# Designing an antibody Fv against a Kitasatospora response regulator

The target is a response regulator containing a CheY receiver, from Kitasatospora, possibly just one domain of it.

Target sequence: MPAERPLDQAGLTDRERQVLTHLALGLSNAEIARRLALAEATVKKHLTHAMRKTGQSDRLRAALYAVRHGLTG

Starting Fv, with the heavy (HC) and light (LC) chains each numbered sequentially: VH: QVQLLQGGAGLLKPSETLSLTCAVYGGSLSDYIWSWIRQPPGKGLEWIGEIYPDGSIDYNPSLESRISISVDTSKNQVFLRVRFVTAADTAVYFCSGASVKSANTGGPGIWGQGTMVTVSS VL: DIVMTQSPLSLPVTPGEPASISCRSSQSLVDYQGDNLLVWYLQKPGQAPHLLIYLASNRYSGVPGRFSGSGSGTDFTLKISRVEVEDVGVYYCMQDFGPPITFGQGTKLEIK

All structures and outcomes here are computed predictions, and none has been measured.

## Trial 1: HC Ser56 to Asp, LC Phe97 to Leu, LC Pro99 to Val

In the starting design, HC Ser56 grazes the target's Arg15 and His46. LC Phe97 rests against target Arg52, while LC Pro99 lies on His49 and makes a backbone hydrogen bond to Arg52.

The variant is predicted to bind about as well as the start, and the swaps are set aside. HC Asp56 hydrogen-bonds to target Thr13 and settles against Arg15 and His46. LC Val99 covers His49 and Lys53, and LC Asp96 picks up hydrogen bonds to His49. However, LC Leu97 only brushes Arg52 and the backbone bond to that residue is gone, so gains and losses may cancel.

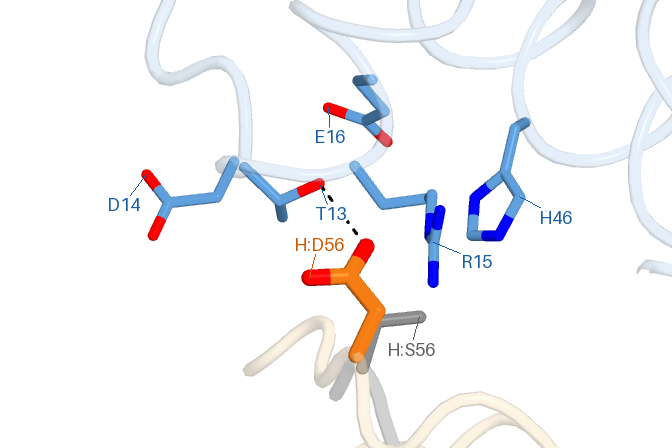
HC Ser56 to Asp near target Thr13, Arg15 and His46, with the old side chain gray, the new one orange and target residues blue. Each close-up shows one of several predicted models, with close polar atoms joined by dashes; the text goes by what most predictions agree on, which may be fewer bonds.

## Trial 2: HC Gly106 to Leu, LC Gln27 to Glu

HC Gly106, in CDR-H3, has no lasting contact with the target. LC Gln27, in CDR-L1, just reaches target Arg52.

This pair is predicted to bind better and becomes the best design so far. LC Glu27 forms a salt bridge with Arg52, while HC Leu106 still finds no stable partner and HC Asp58 loses a hydrogen bond to target His49. Putting a carboxylate beside an arginine is the likelier source of the gain, although the swaps are not tested separately.

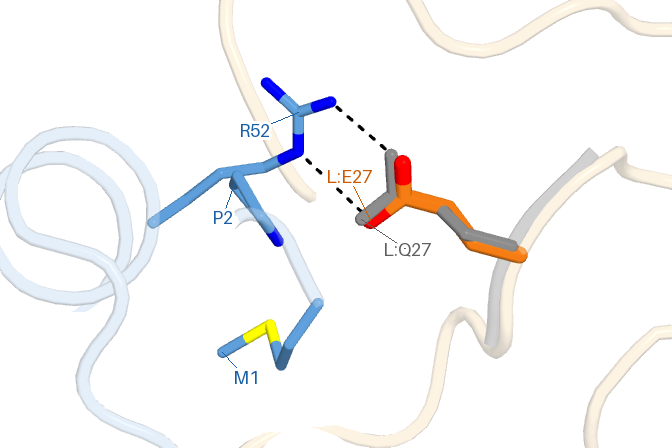
LC Gln27 to Glu, with target Met1, Pro2 and Arg52.

## Trial 3: HC Asn104 to Asp, LC Asp96 to Tyr, LC Gly98 to Asn

HC Asn104 hydrogen-bonds to target Lys44. In CDR-L3, LC Asp96 forms a salt bridge with target Lys45, and LC Gly98 lightly touches His49 and Arg52.

By the model, the variant is far less likely to bind, and it is dropped. It cannot be placed reliably on the target, so there are no new contacts to read. Replacing the partner of Lys45 with a bulky, neutral ring is a plausible cause, but either of the other swaps could contribute.

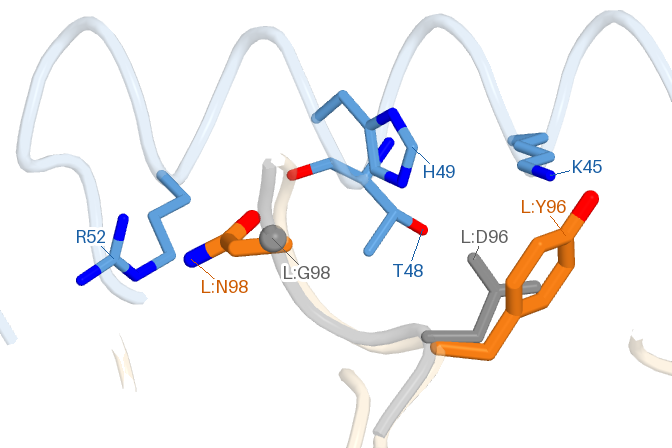
LC Asp96 to Tyr and LC Gly98 to Asn, laid onto the earlier design's pose beside target Lys45, Thr48, His49 and Arg52.

## Trial 4: HC Asp54 to Thr, LC Asp96 to Asn

HC Asp54, in CDR-H2, makes a salt bridge with target Arg15, hydrogen-bonds to His46 and touches Leu38. LC Asp96 is paired with target Lys45.

Together these swaps are predicted to be severely damaging, and neither is kept. Again no dependable binding arrangement emerges. Both replacements are polar and of modest size, which points to the lost negative charges as the problem. LC Asp96 is changed both here and in trial 3, making it a suspect, though never on its own.

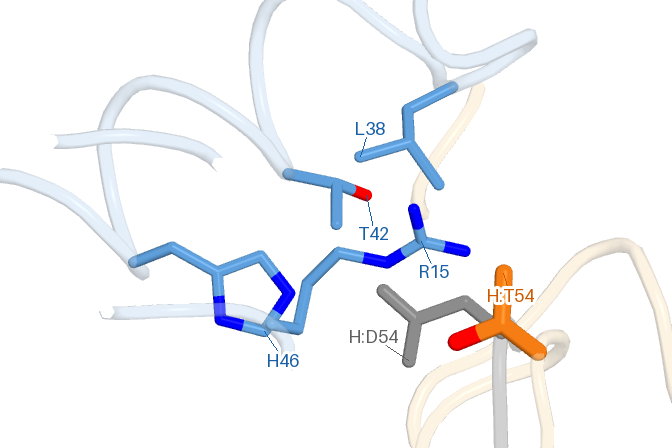
HC Asp54 to Thr, laid onto the earlier design's pose beside target Arg15, Leu38, Thr42 and His46.

## Trial 5: HC Ile57 to Thr

HC Ile57 sits in CDR-H2 and makes no persistent contact with the target.

The swap is predicted to be advantageous and is carried forward. HC Thr57 only skims target Thr13, but elsewhere LC Asp96 gains a hydrogen bond to His49 and LC Pro99 comes to rest on Lys53. The smaller, polar side chain may let the Fv seat a little differently, since its own contact explains little.

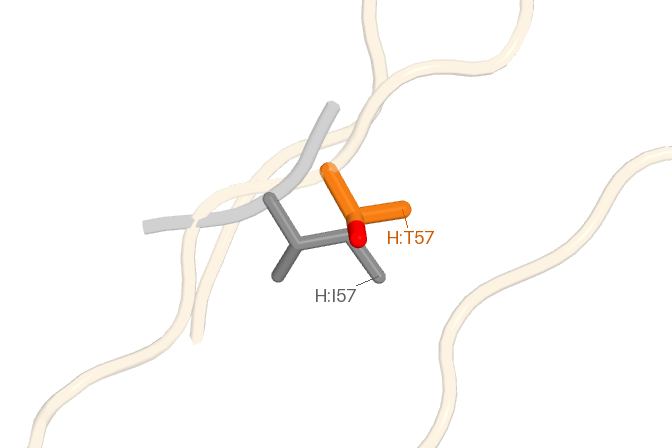
HC Ile57 to Thr, with no target residue close enough to be drawn.

## Trial 6: HC Ser56 to Asp, LC Phe97 to Leu, LC Pro99 to Val

The swaps of trial 1 now go into a design carrying HC Thr57, HC Leu106 and LC Glu27. Here HC Ser56 grazes target Arg15 and His46, LC Phe97 lies against Met1, Thr48 and Arg52, and LC Pro99 covers His49 and Lys53.

This variant is predicted to bind better, making it the best design so far. HC Asp56 hydrogen-bonds to target Thr13 and packs against Arg15 and His46. LC Leu97 makes only glancing contacts, and LC Val99 keeps the proline's partners.

Context may explain the difference from trial 1. LC Glu27 now holds Arg52, and the proline has no backbone bond left to lose, so the new contacts of HC Asp56 may come at less cost.

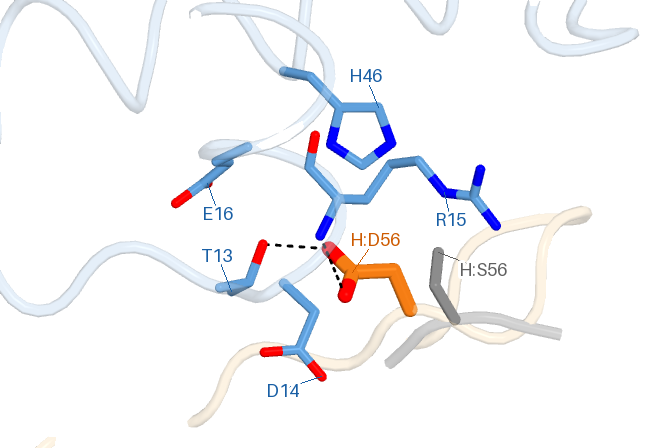
HC Ser56 to Asp, with target Thr13, Asp14, Arg15, Glu16 and His46.

## Trial 7: HC Val100 to Ile

HC Val100, in CDR-H3, leans on target Ala39.

Isoleucine is predicted to be tolerated without benefit, so valine stays. HC Ile100 touches the same alanine, and its extra carbon apparently finds nothing more to bury.

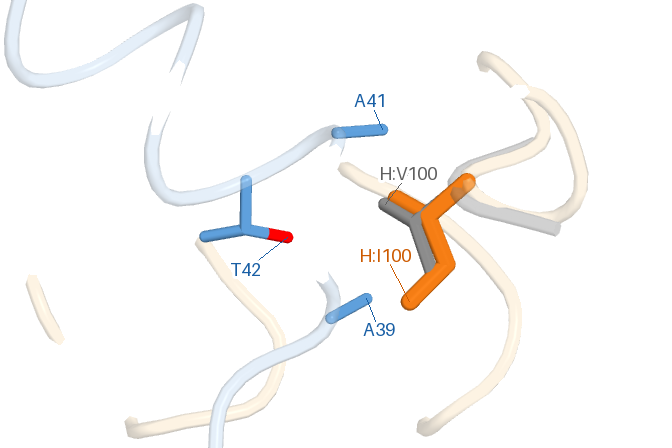
HC Val100 to Ile, with target Ala39, Ala41 and Thr42.

## Trial 8: LC Tyr32 to Leu

LC Tyr32, in CDR-L1, hydrogen-bonds to target Asn29 and lies across Lys44, Leu47, Thr48 and Met51.

With leucine the design is predicted to bind much worse, and tyrosine is retained. LC Leu32 keeps Met51 and touches the target's Asp58 and Arg59, but gives up the other contacts. Hydrophobicity alone seems insufficient here: tyrosine offers both a broad ring to cover the helix and a hydroxyl for hydrogen bonding.

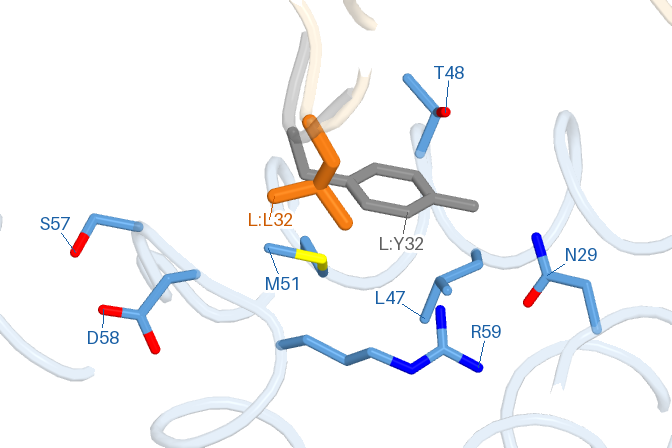
LC Tyr32 to Leu, with target residues including Asn29, Leu47, Met51 and Arg59.

## Trial 9: LC Gly98 to Arg

LC Gly98 is in faint contact with target His49 and Arg52.

The model makes this variant far less likely to bind, and it is discarded. LC Arg98 hydrogen-bonds to the backbone of Arg52 and packs against that residue, but this brings two positive charges together. The framework residue LC Ile2 also loses its contact with Arg52. Repulsion probably outweighs the new bond. The loop may also need glycine's small size or flexibility, which would fit trial 3 as well.

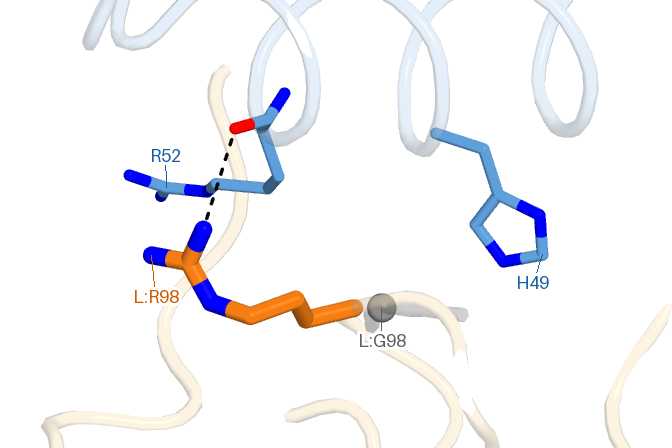
LC Gly98 to Arg, with target His49 and Arg52.

## Trial 10: HC Tyr52 to Gln, HC Asp56 to Leu, LC Leu97 to Gly

HC Tyr52 lies against target Thr42, Lys45 and His46. HC Asp56 bonds to Thr13 and contacts Arg15 and His46, while LC Leu97 brushes Thr48, His49 and Arg52.

The combination is predicted to be highly damaging and goes no further. The model finds no convincing placement for it. CDR-H2 loses an aromatic surface and a polar anchor at once, which could be enough, but the blame cannot be divided among the swaps.

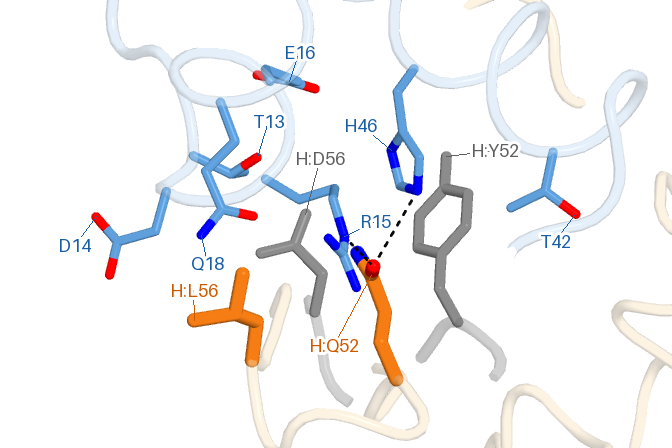
HC Asp56 to Leu and HC Tyr52 to Gln, with target residues including Thr13, Arg15, Thr42 and His46.

## Trial 11: HC Val100 to Ile, HC Gly107 to Val, LC Gln33 to Glu

HC Val100 contacts target Ala39, and HC Gly107 has no regular partner on the target. LC Gln33 lies along target Lys44 and hydrogen-bonds to it.

The resulting design is predicted to bind better, and all three swaps are kept. LC Glu33 turns the hydrogen bond into a salt bridge, joining LC Asp31 and LC Asp35 around Lys44. HC Ile100 only skims Ala39 and Thr42. HC Val107 makes no stable contact, but its neighbour HC Leu106 now packs against Lys45.

Since isoleucine alone was neutral in trial 7, the added charge or a reshaped CDR-H3 is the more likely explanation.

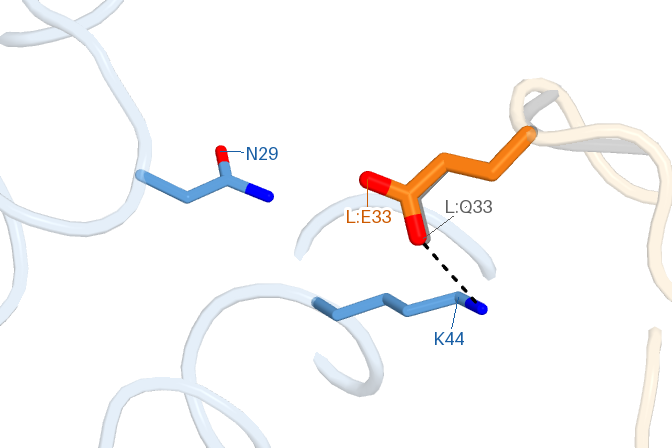
LC Gln33 to Glu, with target Asn29 and Lys44.

## Trial 12: HC Asp56 to Gln, LC Tyr32 to Val

HC Asp56 now hydrogen-bonds to target Thr13 and the backbone of Arg15. LC Tyr32 bonds to Asn29 and covers Lys44, Leu47 and Met51.

Predicted binding is worse, so the best design so far stands. HC Gln56 preserves the bond to the Arg15 backbone but loses the one to Thr13, and LC Val32 reaches only Met51. Trial 8 suggests that losing the tyrosine accounts for at least part of the decline.

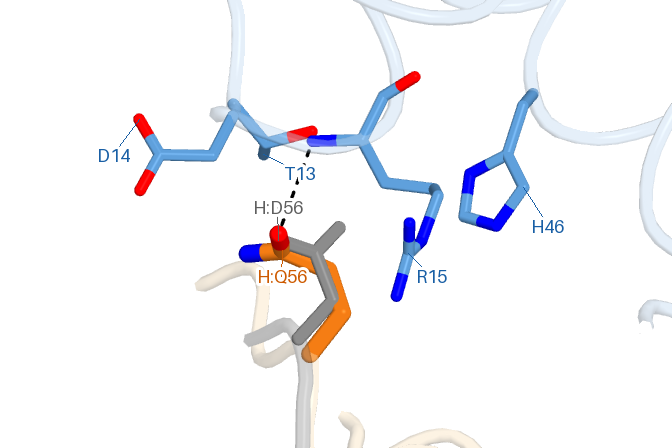
HC Asp56 to Gln, with target Thr13, Asp14, Arg15 and His46.

## Trial 13: HC Asp56 to Ser, LC Asp31 to Asn

HC Asp56 holds target Thr13 and Arg15 as before, and LC Asp31 forms a salt bridge with target Lys44.

This variant is less likely to bind, by the model, and both aspartates stay. HC Ser56 merely grazes Arg15 and His46. LC Asn31 leaves Lys44 for a light touch on Thr48, and LC Tyr32 loses its packing against that lysine. Asparagine is nearly the same shape as aspartate, so charge probably matters at LC position 31, though the lost CDR-H2 bonds could also explain the result.

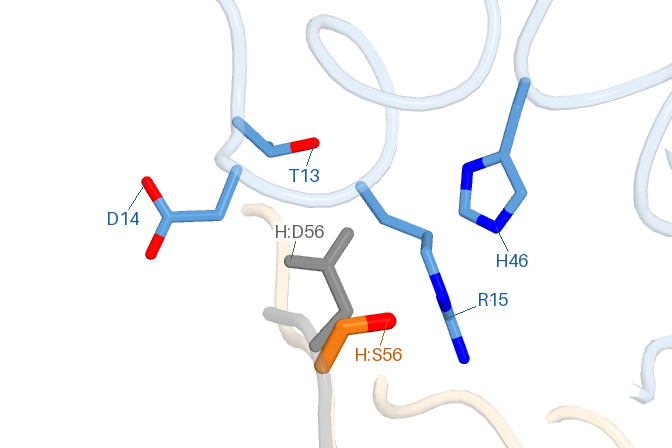
HC Asp56 to Ser, with target Thr13, Asp14, Arg15 and His46.

## Trial 14: LC Leu97 to Phe

LC Leu97 rests on target Thr48, and this swap restores the starting residue.

Predicted binding is essentially unchanged, and leucine remains. LC Phe97 touches both Thr48 and Arg52, and LC Val99 gains a backbone hydrogen bond to Arg52, yet these bring no evident benefit. Either hydrophobic side chain seems acceptable, suggesting that the gain in trial 6 came from the other swaps.

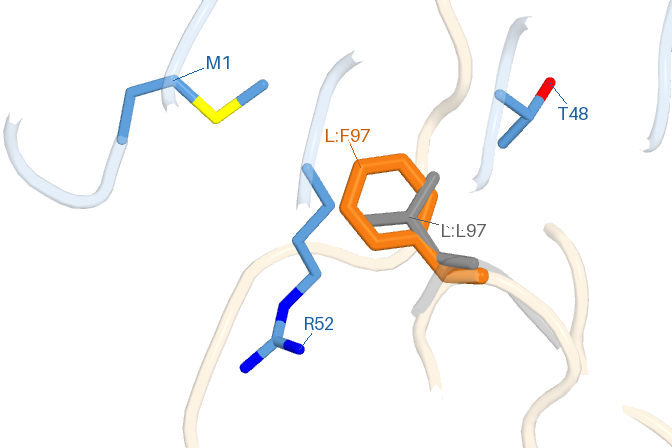
LC Leu97 to Phe, with target Met1, Thr48 and Arg52.

## Trial 15: HC Gly109 to Asn

HC Gly109, near the end of CDR-H3, has no sustained contact with the target.

Asparagine is predicted to be advantageous and is adopted. HC Asn109 makes no lasting target contact either, so the contacts do not explain the gain. An effect on the loop's shape is one possibility.

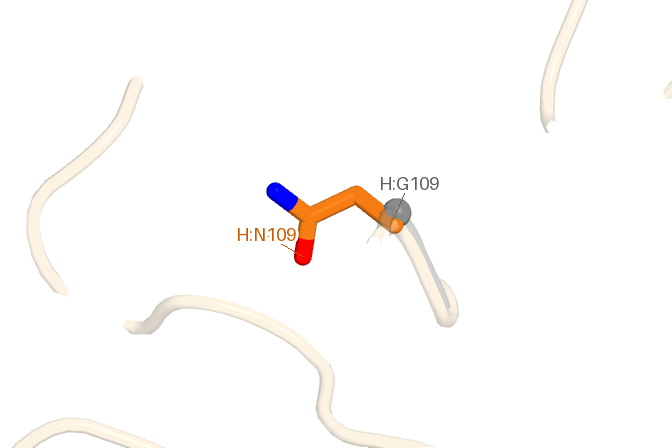
HC Gly109 to Asn, with no target residue near enough to be drawn.

## The final design and what the target wants

The design from trial 15 is the best overall. It is predicted to bind far better than the start, with a confidently modelled interface. It carries HC Asp56, Thr57, Ile100, Leu106, Val107 and Asn109, together with LC Glu27, Glu33, Leu97 and Val99.

Final sequence: VH: QVQLLQGGAGLLKPSETLSLTCAVYGGSLSDYIWSWIRQPPGKGLEWIGEIYPDGDTDYNPSLESRISISVDTSKNQVFLRVRFVTAADTAVYFCSGASIKSANTLVPNIWGQGTMVTVSS VL: DIVMTQSPLSLPVTPGEPASISCRSSESLVDYEGDNLLVWYLQKPGQAPHLLIYLASNRYSGVPGRFSGSGSGTDFTLKISRVEVEDVGVYYCMQDLGVPITFGQGTKLEIK

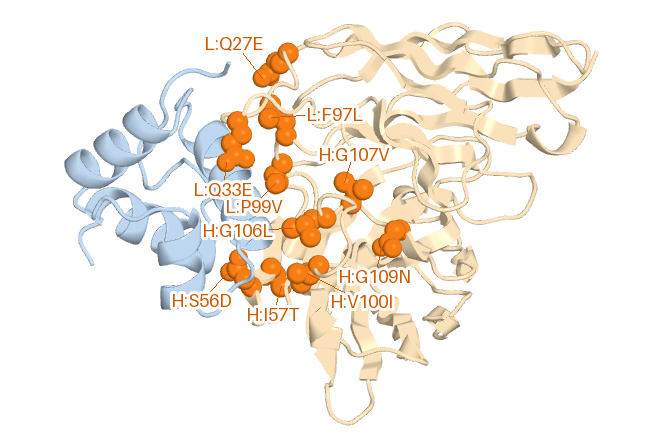
The final complex, with the target pale blue, the binder pale orange and side chains that differ from the start shown as orange spheres.

Above all, the predictions favor acidic side chains facing the target's lysines and arginines. Target Lys44 pairs with LC Asp31, Glu33 and Asp35, and Lys45 with LC Asp96 and HC Glu50. Arg52 takes LC Glu27, Lys53 takes HC Asp58, and Arg15 takes HC Asp54, with HC Asp56 bonding to the Arg15 backbone and Thr13.

Among these charges, the predictions favor broad aromatic cover. The clearest case is LC Tyr32, which spans target Leu47 and Met51 and bonds to Asn29. HC Tyr52 covers Thr42, Lys45 and His46, though it is never changed alone. LC position 97 accepts Leu or Phe and HC position 100 accepts Val or Ile, while HC Thr57 and HC Asn109 help despite little or no direct contact.

The changes to avoid, by these predictions, are replacing LC Tyr32 with a smaller aliphatic residue and putting arginine at LC position 98 beside target Arg52. Removing the aspartates that face Arg15, Lys44 and Lys45 also looks costly, although that evidence comes only from combined swaps.